# Editing a nanobody against a bacterial DUF4440 domain-containing protein

The target, a DUF4440 domain-containing protein: MKGNPAPAGDLYSKGDDVTLGNPFGPFAHGWKQVVETMEKAASYYRDGDAAGFENIAKRVTPELAYLVEVERLRSKVGGRSDVTPLALRVTTVFRPEDGLWKIVHRHADPITTTQPADSVLRR

The starting nanobody, numbered sequentially along its chain: EVQLVESGGGLVQPGRSLTLSCAASGFTLSYFLGGWYRQAPGKQRELVAAIFDDDAFYADSVKGRFTISRDNAKNSIYLQMNSLRPEDTALYYCAAIDFSQQRQYWGQGTQVTVSS

Backbone model:
């Protein structure tokens, strides 16, 4: 079989314990919320190109794998007309299900530079 | 074009050995999780062995009998299968998992049959 990339949704666990925390809102929990969150997030990005990945940490065991990385891309975001670079801290956790590795958790946020301490007080 | 091509399967008697090979083209295999999976009739596909960076991992059922290795110059991974048992009979797949881009590449599989 020739290797074609699967769509991103096919790589996620469809179980009740799958979670996604993207930069635009609270965690999604369970496959239904995760797919809704991915669809909404996709609507925020236009004309995006991947610009690279920086691996910070990775670990693979027979039962679980995780990656911690900085994901860099260029995209129009939030209905803006300009393409800008952006970077996200990303943690992704994978579990084998039926012999295939599935994402059970992904967390991405834009906090890639040192922030003042009071930034945690945003309301 | 991305391809994974397995070879080395066959019919062997219990207690014997086989070496499976998987050659990758169109990408650099060492950047990904390289692995061997197997599926017996009526069963789910299961991980047999995987290699990521310098770490190798094995299913409990094959520990001590199977060894995975990688040759970066040949862009290949191998599975040395010793002390084969009838329960090792399965279709063996080579896989490369790009966790960062969330893509999984699979070969077509090579049959291993362990029978008297």
């Amino acid at each position: 079989m020739k290797g074609n990339p699967a769509p991103a949704g096919d790589l996620y666990s469809k179980g009740d314990d799958v979670t996604l925390g993207n930069p635009f809102g609270p965690f999604a929990h369970g496959w239904k919320q995760v797919v809704e969150t991915m669809e909404k997030a996709a609507s925020y990005y236009r004309d995006g190109d991947a610009a690279g990945f920086e691996n910070i940490a990775k670990r693979v065991t027979p039962e679980l794998a995780y990656l911690v990385e900085v994901e860099r891309l260029r995209s129009k975001v939030g209905g803006r007309s300009d393409v800008t670079p952006l970077a996200l801290r990303v943690t992704t956790v994978f579990r084998p299900e039926d012999g295939l590795w599935k994402i059970v958790h992904r967390h991405a946020d834009p906090i890639t530079t040192t922030q003042p301490a009071d930034s945690v007080l945003r309301r | 074009e991305v391809q994974l091509v397995e070879s080395g399967g066959g019919l062997v008697q219990p207690g014997r050995s086989l070496t499976l090979s998987c050659a990758a083209s169109g990408f650099t295999l060492s950047y990904f999780l390289g692995g061997w999976y197997r599926q017996a009739p009526g069963k789910q596909r299961e991980l047999v062995a995987a290699i990521f960076d310098d770490d190798a991992f094995y299913a409990d059922s094959v520990k001590g009998r199977f060894t995975i290795s990688r040759d970066n110059a040949k862009n290949s991974i191998y599975l040395q299968m010793n002390s084969l048992r009838p329960e090792d009979t399965a279709l063996y797949y080579c896989a490369a998992i790009d966790f960062s881009q969330q893509r999984q590449y699979w070969g077509q599989g090579t049959q291993v049959t362990v029978s008297s």

All structures, and all verdicts on whether binding rose, fell or held steady, were computed rather than measured.

## Mutant 1: L33M+R103W+Q104W

In the starting binder, L33 lay against target V60 and W101, R103 touched target P5, and Q104 hydrogen-bonded to the backbone of target W101. The edits were predicted to weaken binding, so the starting design remained the parent. The mutant could not be placed reliably on the target, leaving no contacts to explain the result.

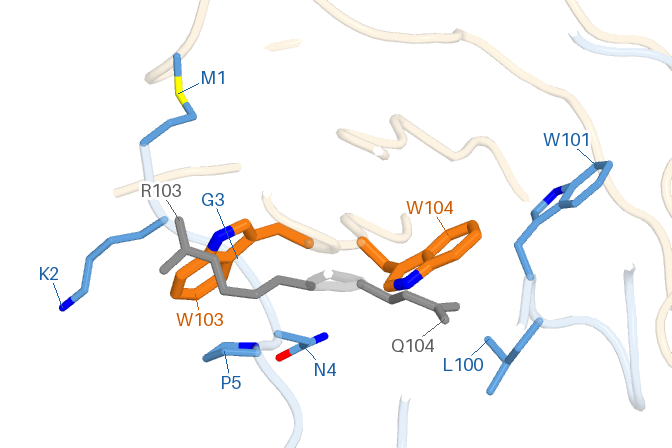
Binder edits Q104W and R103W near target P5, L100 and W101, with old side chains gray, new ones orange and target residues blue. Here and below, any dashes link polar atoms that lie close in one sampled model; the text follows the consensus of the predictions, so the two can differ.

## Mutant 2: F52W+D55S+I97N+Q102F

In CDR2, F52 touched target K58 and V60, and D55 formed a salt bridge with target R59. In CDR3, I97 met target W101, and Q102 met target L11 and I103. This mutant was expected to be a stronger binder and became the parent.

Binder W52 added target R59, and F102 added target F94 and R106, while S55 lost the salt bridge and N97 only grazed target W101. Broader aromatic packing may have outweighed the losses, though no edit was tested alone.

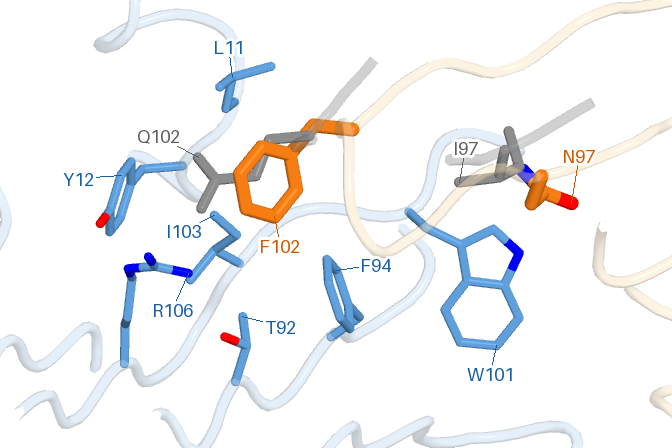
Binder edits Q102F and I97N with target L11, F94, W101, I103 and R106.

## Mutant 3: F57A+S100H

Binder F57 rested on target V60, while S100 touched target F53 and hydrogen-bonded to target E69. The pair was predicted to strengthen binding and was carried forward.

Despite its size, A57 contacted target V60, T61 and P62, and binder W52 now reached target A65 and Y66. H100 kept serine's contacts and added packing against target E69. Removing the ring may have let CDR2 settle closer, but either edit could have supplied the gain.

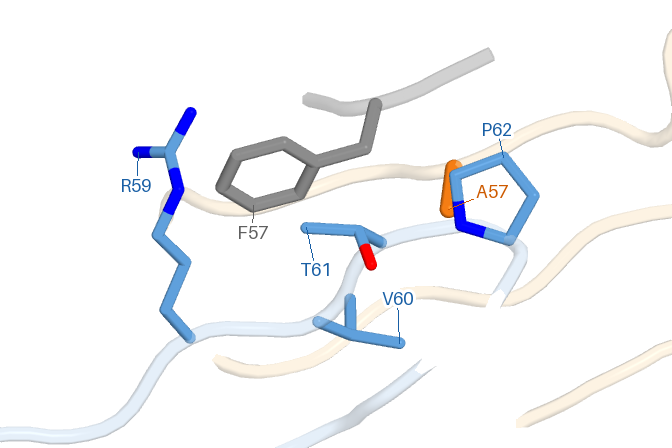
Binder edit F57A beside target V60, T61 and P62.

## Mutant 4: D53I+F99M

The parent's D53 formed a salt bridge with target K58, and its F99 lay against target F94 and W101. Weaker binding was predicted, and the edits were dropped. I53 still touched the lysine but could not pair with its charge, while M99 met the same aromatic residues without a ring of its own. Either loss could have mattered.

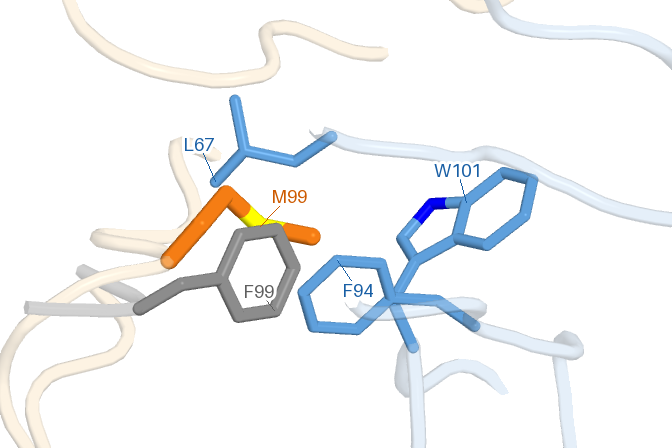
Binder edit F99M with target L67, F94 and W101.

## Mutant 5: Y105W

Binder Y105, in CDR3, had no stable contact with the target. Tryptophan was predicted to leave binding about the same, and the parent stayed. The larger ring found no partner either, which probably explains why it added nothing.

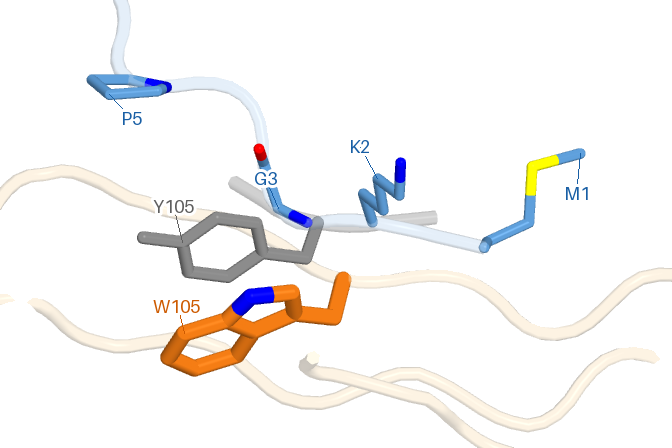
Binder edit Y105W near target M1, K2, G3 and P5.

## Mutant 6: A57E+Y58F+F99W

Binder A57 sat against target V60, T61 and P62, Y58 grazed target P62, and F99 touched target F94 and W101. The mutant was expected to be a far weaker binder and was discarded.

E57 retained only target V60. W99 added target A65 and L67, but binder W52 lost target R59 and A65, and binder L33 lost target W101. The bulkier side chains may have displaced their neighbours, so one residue's extra contacts need not benefit the whole interface.

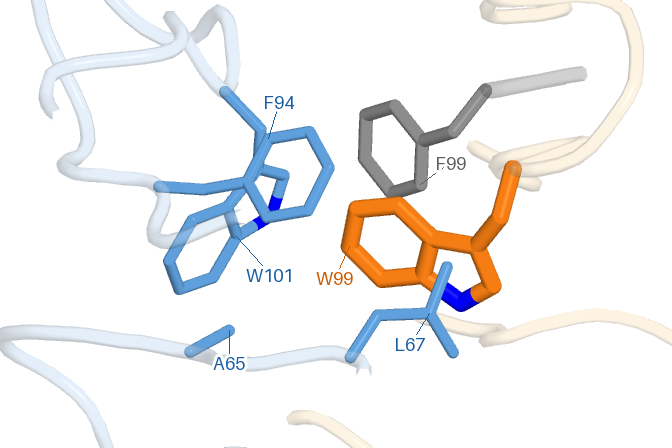
Binder edit F99W among target A65, L67, F94 and W101.

## Mutant 7: F99L

This edit isolated binder F99, the partner of target F94 and W101. Leucine was predicted to weaken binding and was not kept. It touched both residues, although binder W106 lost target L100. A branched aliphatic side chain probably fitted these aromatic surfaces less well than a flat ring did.

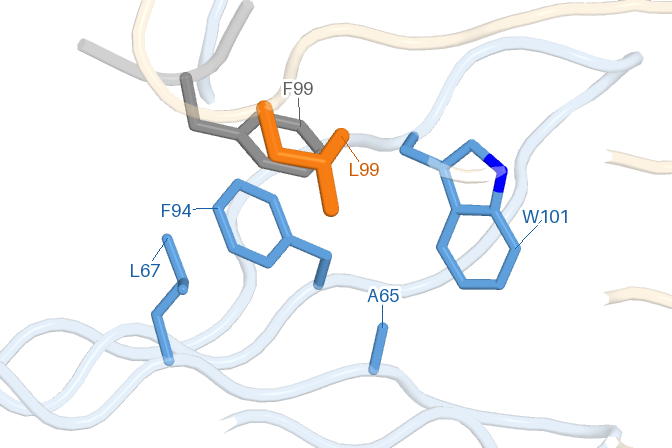
Binder edit F99L beside target F94 and W101.

## Mutant 8: S55V

In this parent, S55 touched target R59 and hydrogen-bonded to the backbone of target V60. Valine was predicted to weaken binding greatly, so serine stayed. V55 made no lasting contact, and binder Q44 lost its hydrogen bond to target D98. Valine has no hydroxyl to offer a backbone group, a likely reason for the penalty.

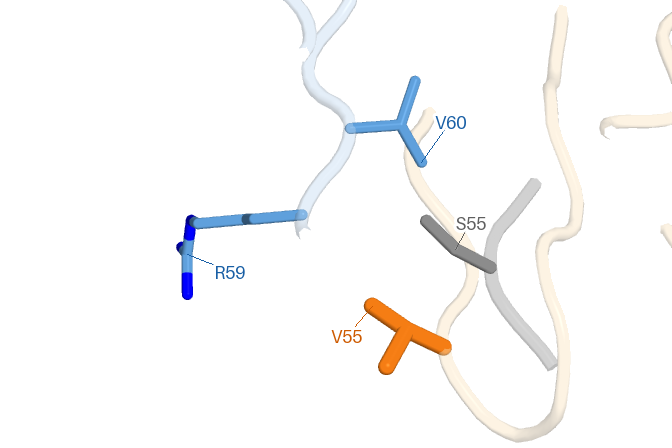
Binder edit S55V with target R59 and V60.

## Mutant 9: A56I

Binder A56, in CDR2, only brushed target V60. With isoleucine there, the mutant was expected to be a stronger binder, and it became the parent. I56 touched the target just as lightly, so the contacts did not explain the gain. Its branched side chain may have steadied the local backbone.

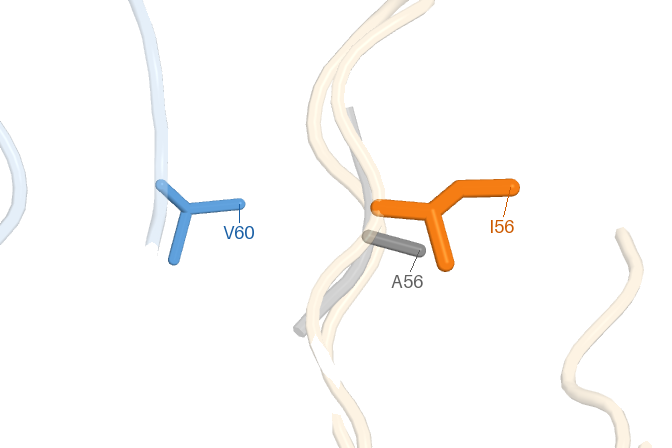
Binder edit A56I near target V60.

## Mutant 10: L29I

Binder L29, in CDR1, had no consistent target partner. Predicted binding was essentially unchanged, and the edit was not adopted. I29 also stayed off the interface, where exchanging similar hydrophobic residues probably mattered little.

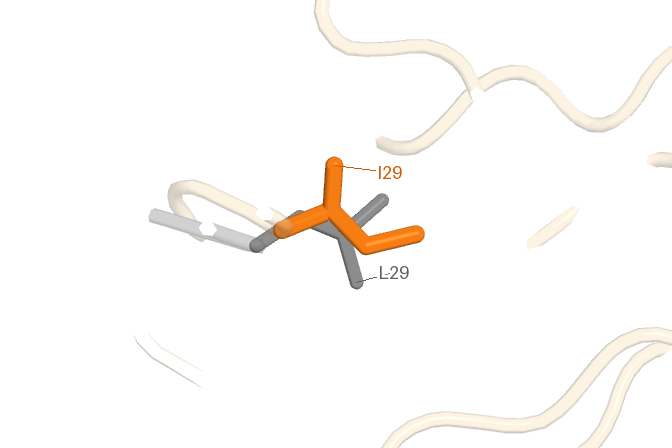
Binder edit L29I, with no target residue close enough to draw.

## Mutant 11: H100R+Q101R+F102G+Q104E

Binder H100 touched target F53 and hydrogen-bonded to target E69, Q101 had no steady partner, F102 met target L11, and Q104 met target L100. Together the edits were predicted to weaken binding, and the parent stood.

R100 formed a salt bridge with target E69, R101 stayed unengaged, G102 nearly lost target L11, and E104 kept target L100. The new ion pair evidently did not offset the costs, which could not be assigned to one edit.

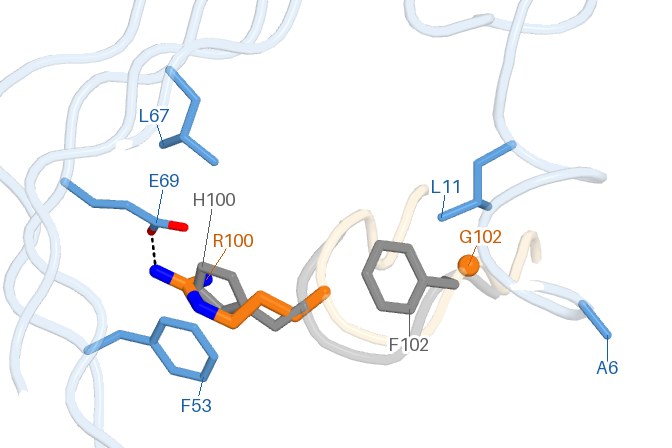
Binder edits H100R and F102G with target L11, F53 and E69.

## Mutant 12: F99I+F102V+Y105W

The parent's F99 contacted target F94 and W101, F102 contacted target L11, and Y105 had no regular partner. A weaker binder was expected, and none of the edits was kept. I99 lost target W101, V102 touched target D10 and L11, and W105 remained unengaged. Losing the ring at 99 was a plausible cause, given F99L.

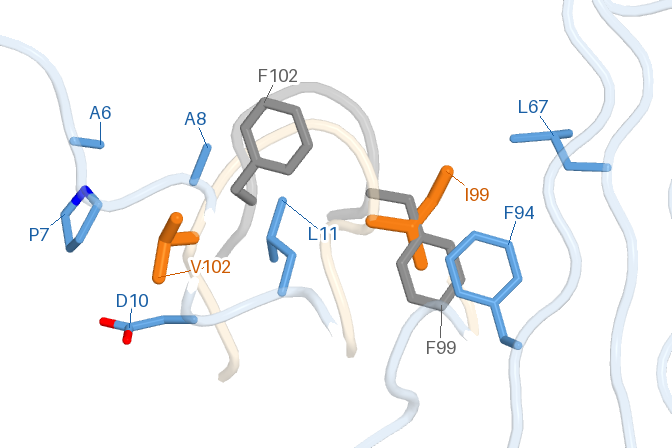
Binder edits F102V and F99I with target D10, L11 and F94.

## Mutant 13: F99D

Here a negative charge replaced the binder ring that lay against target F94 and W101. The edit was predicted to leave binding roughly level, and F99 was retained. D99 gave up both contacts and formed a salt bridge with target K58, while binder Q101 picked up target F94. These new interactions may have compensated for the ring in a way that leucine could not.

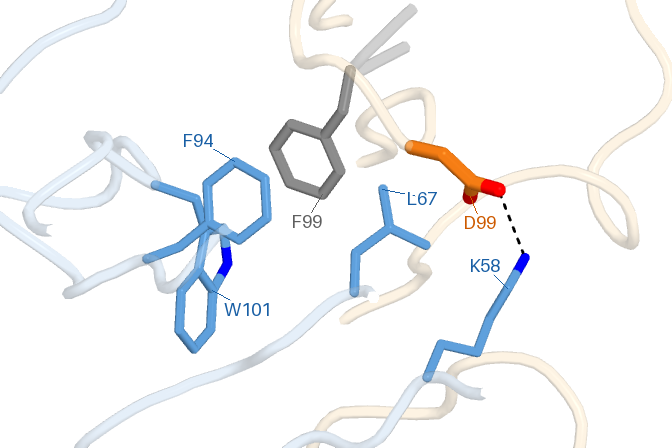
Binder edit F99D with target K58, F94 and W101.

## Mutant 14: G34L+F102G+Q104T

Binder G34 made no stable target contact, F102 touched target L11, and Q104 touched target L100. This combination was predicted to strengthen binding and became the parent.

L34 found no target partner, G102 only skimmed target L11, T104 kept target L100, and binder D53 lost its salt bridge to target K58. These contacts did not account for the gain. F102G had also appeared in mutant 11, with the opposite outcome, so its own effect remained unclear.

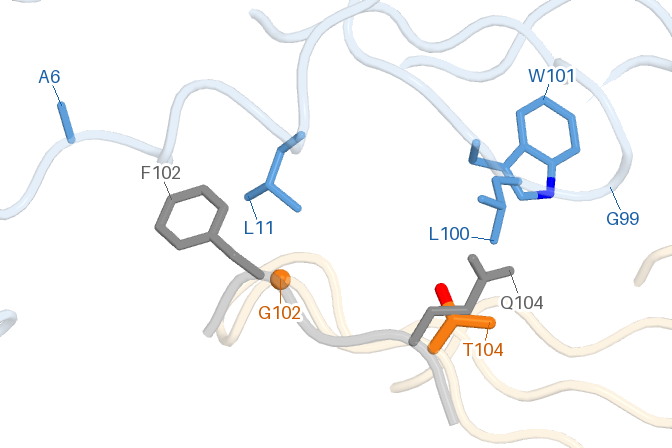
Binder edits F102G and Q104T near target L11, L100 and W101.

## Mutant 15: I56E+A57D

Binder I56 grazed target V60, and A57 fitted against target V60, T61 and P62. Much weaker binding was predicted, and both edits were rejected. E56 still brushed target V60, but D57 lost it. Carboxylates are costly to strip of water and probably suited this largely nonpolar patch poorly, echoing the mutant containing A57E.

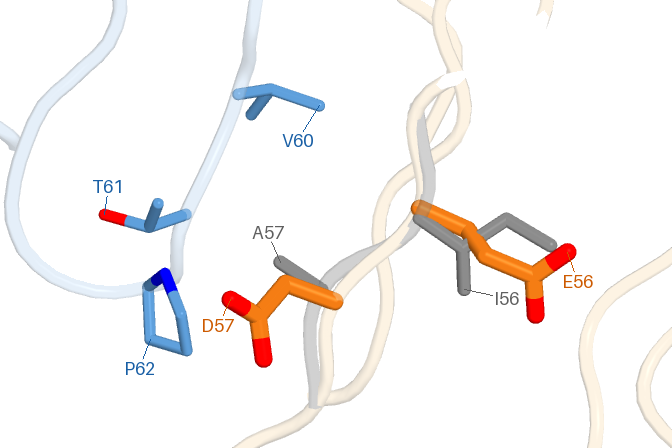
Binder edits A57D and I56E beside target V60, T61 and P62.

## Mutant 16: Y31W+G102Y

Binder Y31 lightly touched target K58, as G102 did target L11. The mutant was expected to bind about as well as the parent, which was kept. W31 had no steady contact, while Y102 lay against target P7 and L11. Either that packing was worth little or the two edits cancelled out.

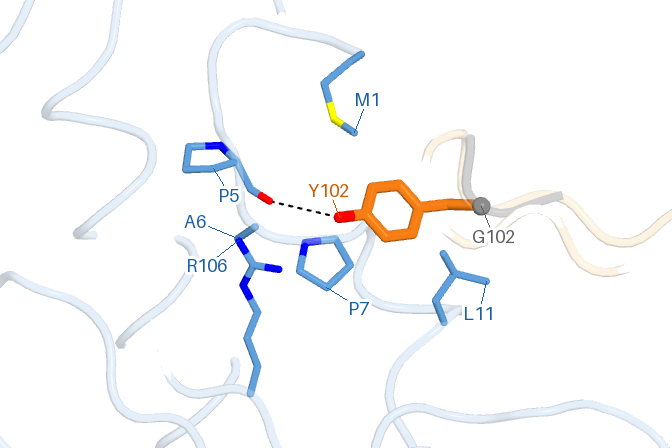
Binder edit G102Y with target P7 and L11.

## Mutant 17: S30Y+W52F+N97D+F99L

Binder W52 spanned target K58, R59, V60, A65, Y66 and L67. S30 brushed target K58, N97 brushed target W101, and F99 met target F94 and W101. The edits were predicted to weaken binding and were set aside.

F52 no longer reached target A65 or Y66, although D97 pressed closer to target W101 and L99 added target L67. Y30 remained marginal. The smaller ring at 52 may have contributed, but F99L had already been unfavorable alone.

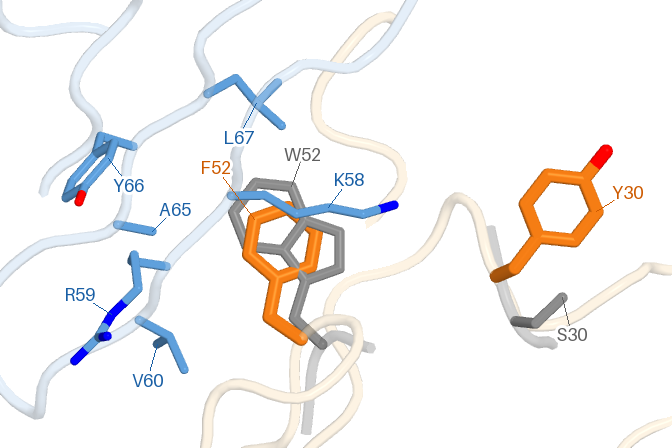
Binder edits W52F and S30Y with target K58, V60, A65 and Y66.

## Mutant 18: L29I+Y31D+Q101K

Binder L29 and Q101 lacked stable partners, and Y31 only grazed target K58. No appreciable change in binding was predicted, so the parent stayed. D31 made no salt bridge with that lysine, and I29 and K101 remained unengaged, suggesting that these peripheral charges counted for little.

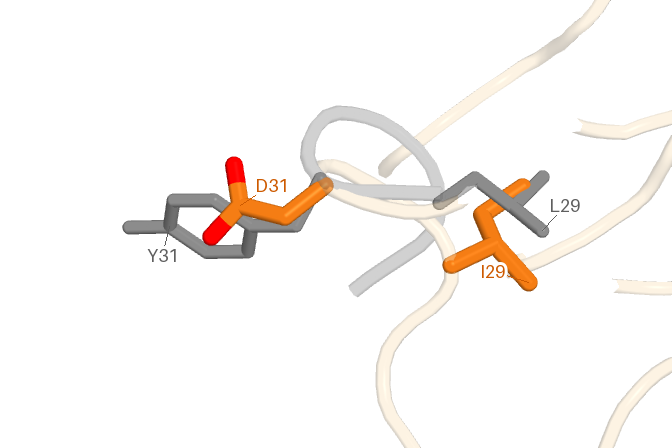
Binder edits Y31D and L29I, with no target residue near enough to show.

## The final design

Mutant 14 was the best overall and was expected to be a far stronger binder than the start. It carried G34L+F52W+D55S+A56I+F57A+I97N+S100H+Q102G+Q104T.

Its sequence: EVQLVESGGGLVQPGRSLTLSCAASGFTLSYFLLGWYRQAPGKQRELVAAIWDDSIAYADSVKGRFTISRDNAKNSIYLQMNSLRPEDTALYYCAANDFHQGRTYWGQGTQVTVSS

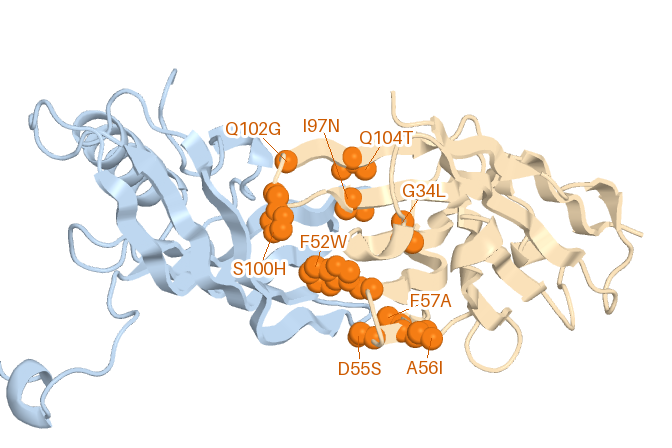
The final complex, with the target pale blue, the binder pale orange and side chains that differ from the start as orange spheres.

## What this target wants from a binder

The predictions favored a CDR2 fitted closely against target K58 through P62. In the binder, that meant a broad tryptophan at 52, a serine at 55 bonding to the backbone of target V60, isoleucine at 56 and a small alanine at 57. Single edits supported the choices at 55 and 56, while the others rested on combinations.

In CDR3, they favored phenylalanine at 99 against target F94 and W101, with aspartate a comparable alternative that paired with target K58. Histidine at 100, introduced alongside F57A, offered both packing against target F53 and a hydrogen bond to target E69. Binder L33, Y37, R45, L47, T104 and W106 formed the surface facing target D98 through W101.

The predictions argued against valine at binder position 55, aliphatic residues at 99, and combinations placing acids at 56 or 57. Extra bulk or charge at the binder's peripheral positions 31, 101 and 105 brought no predicted benefit.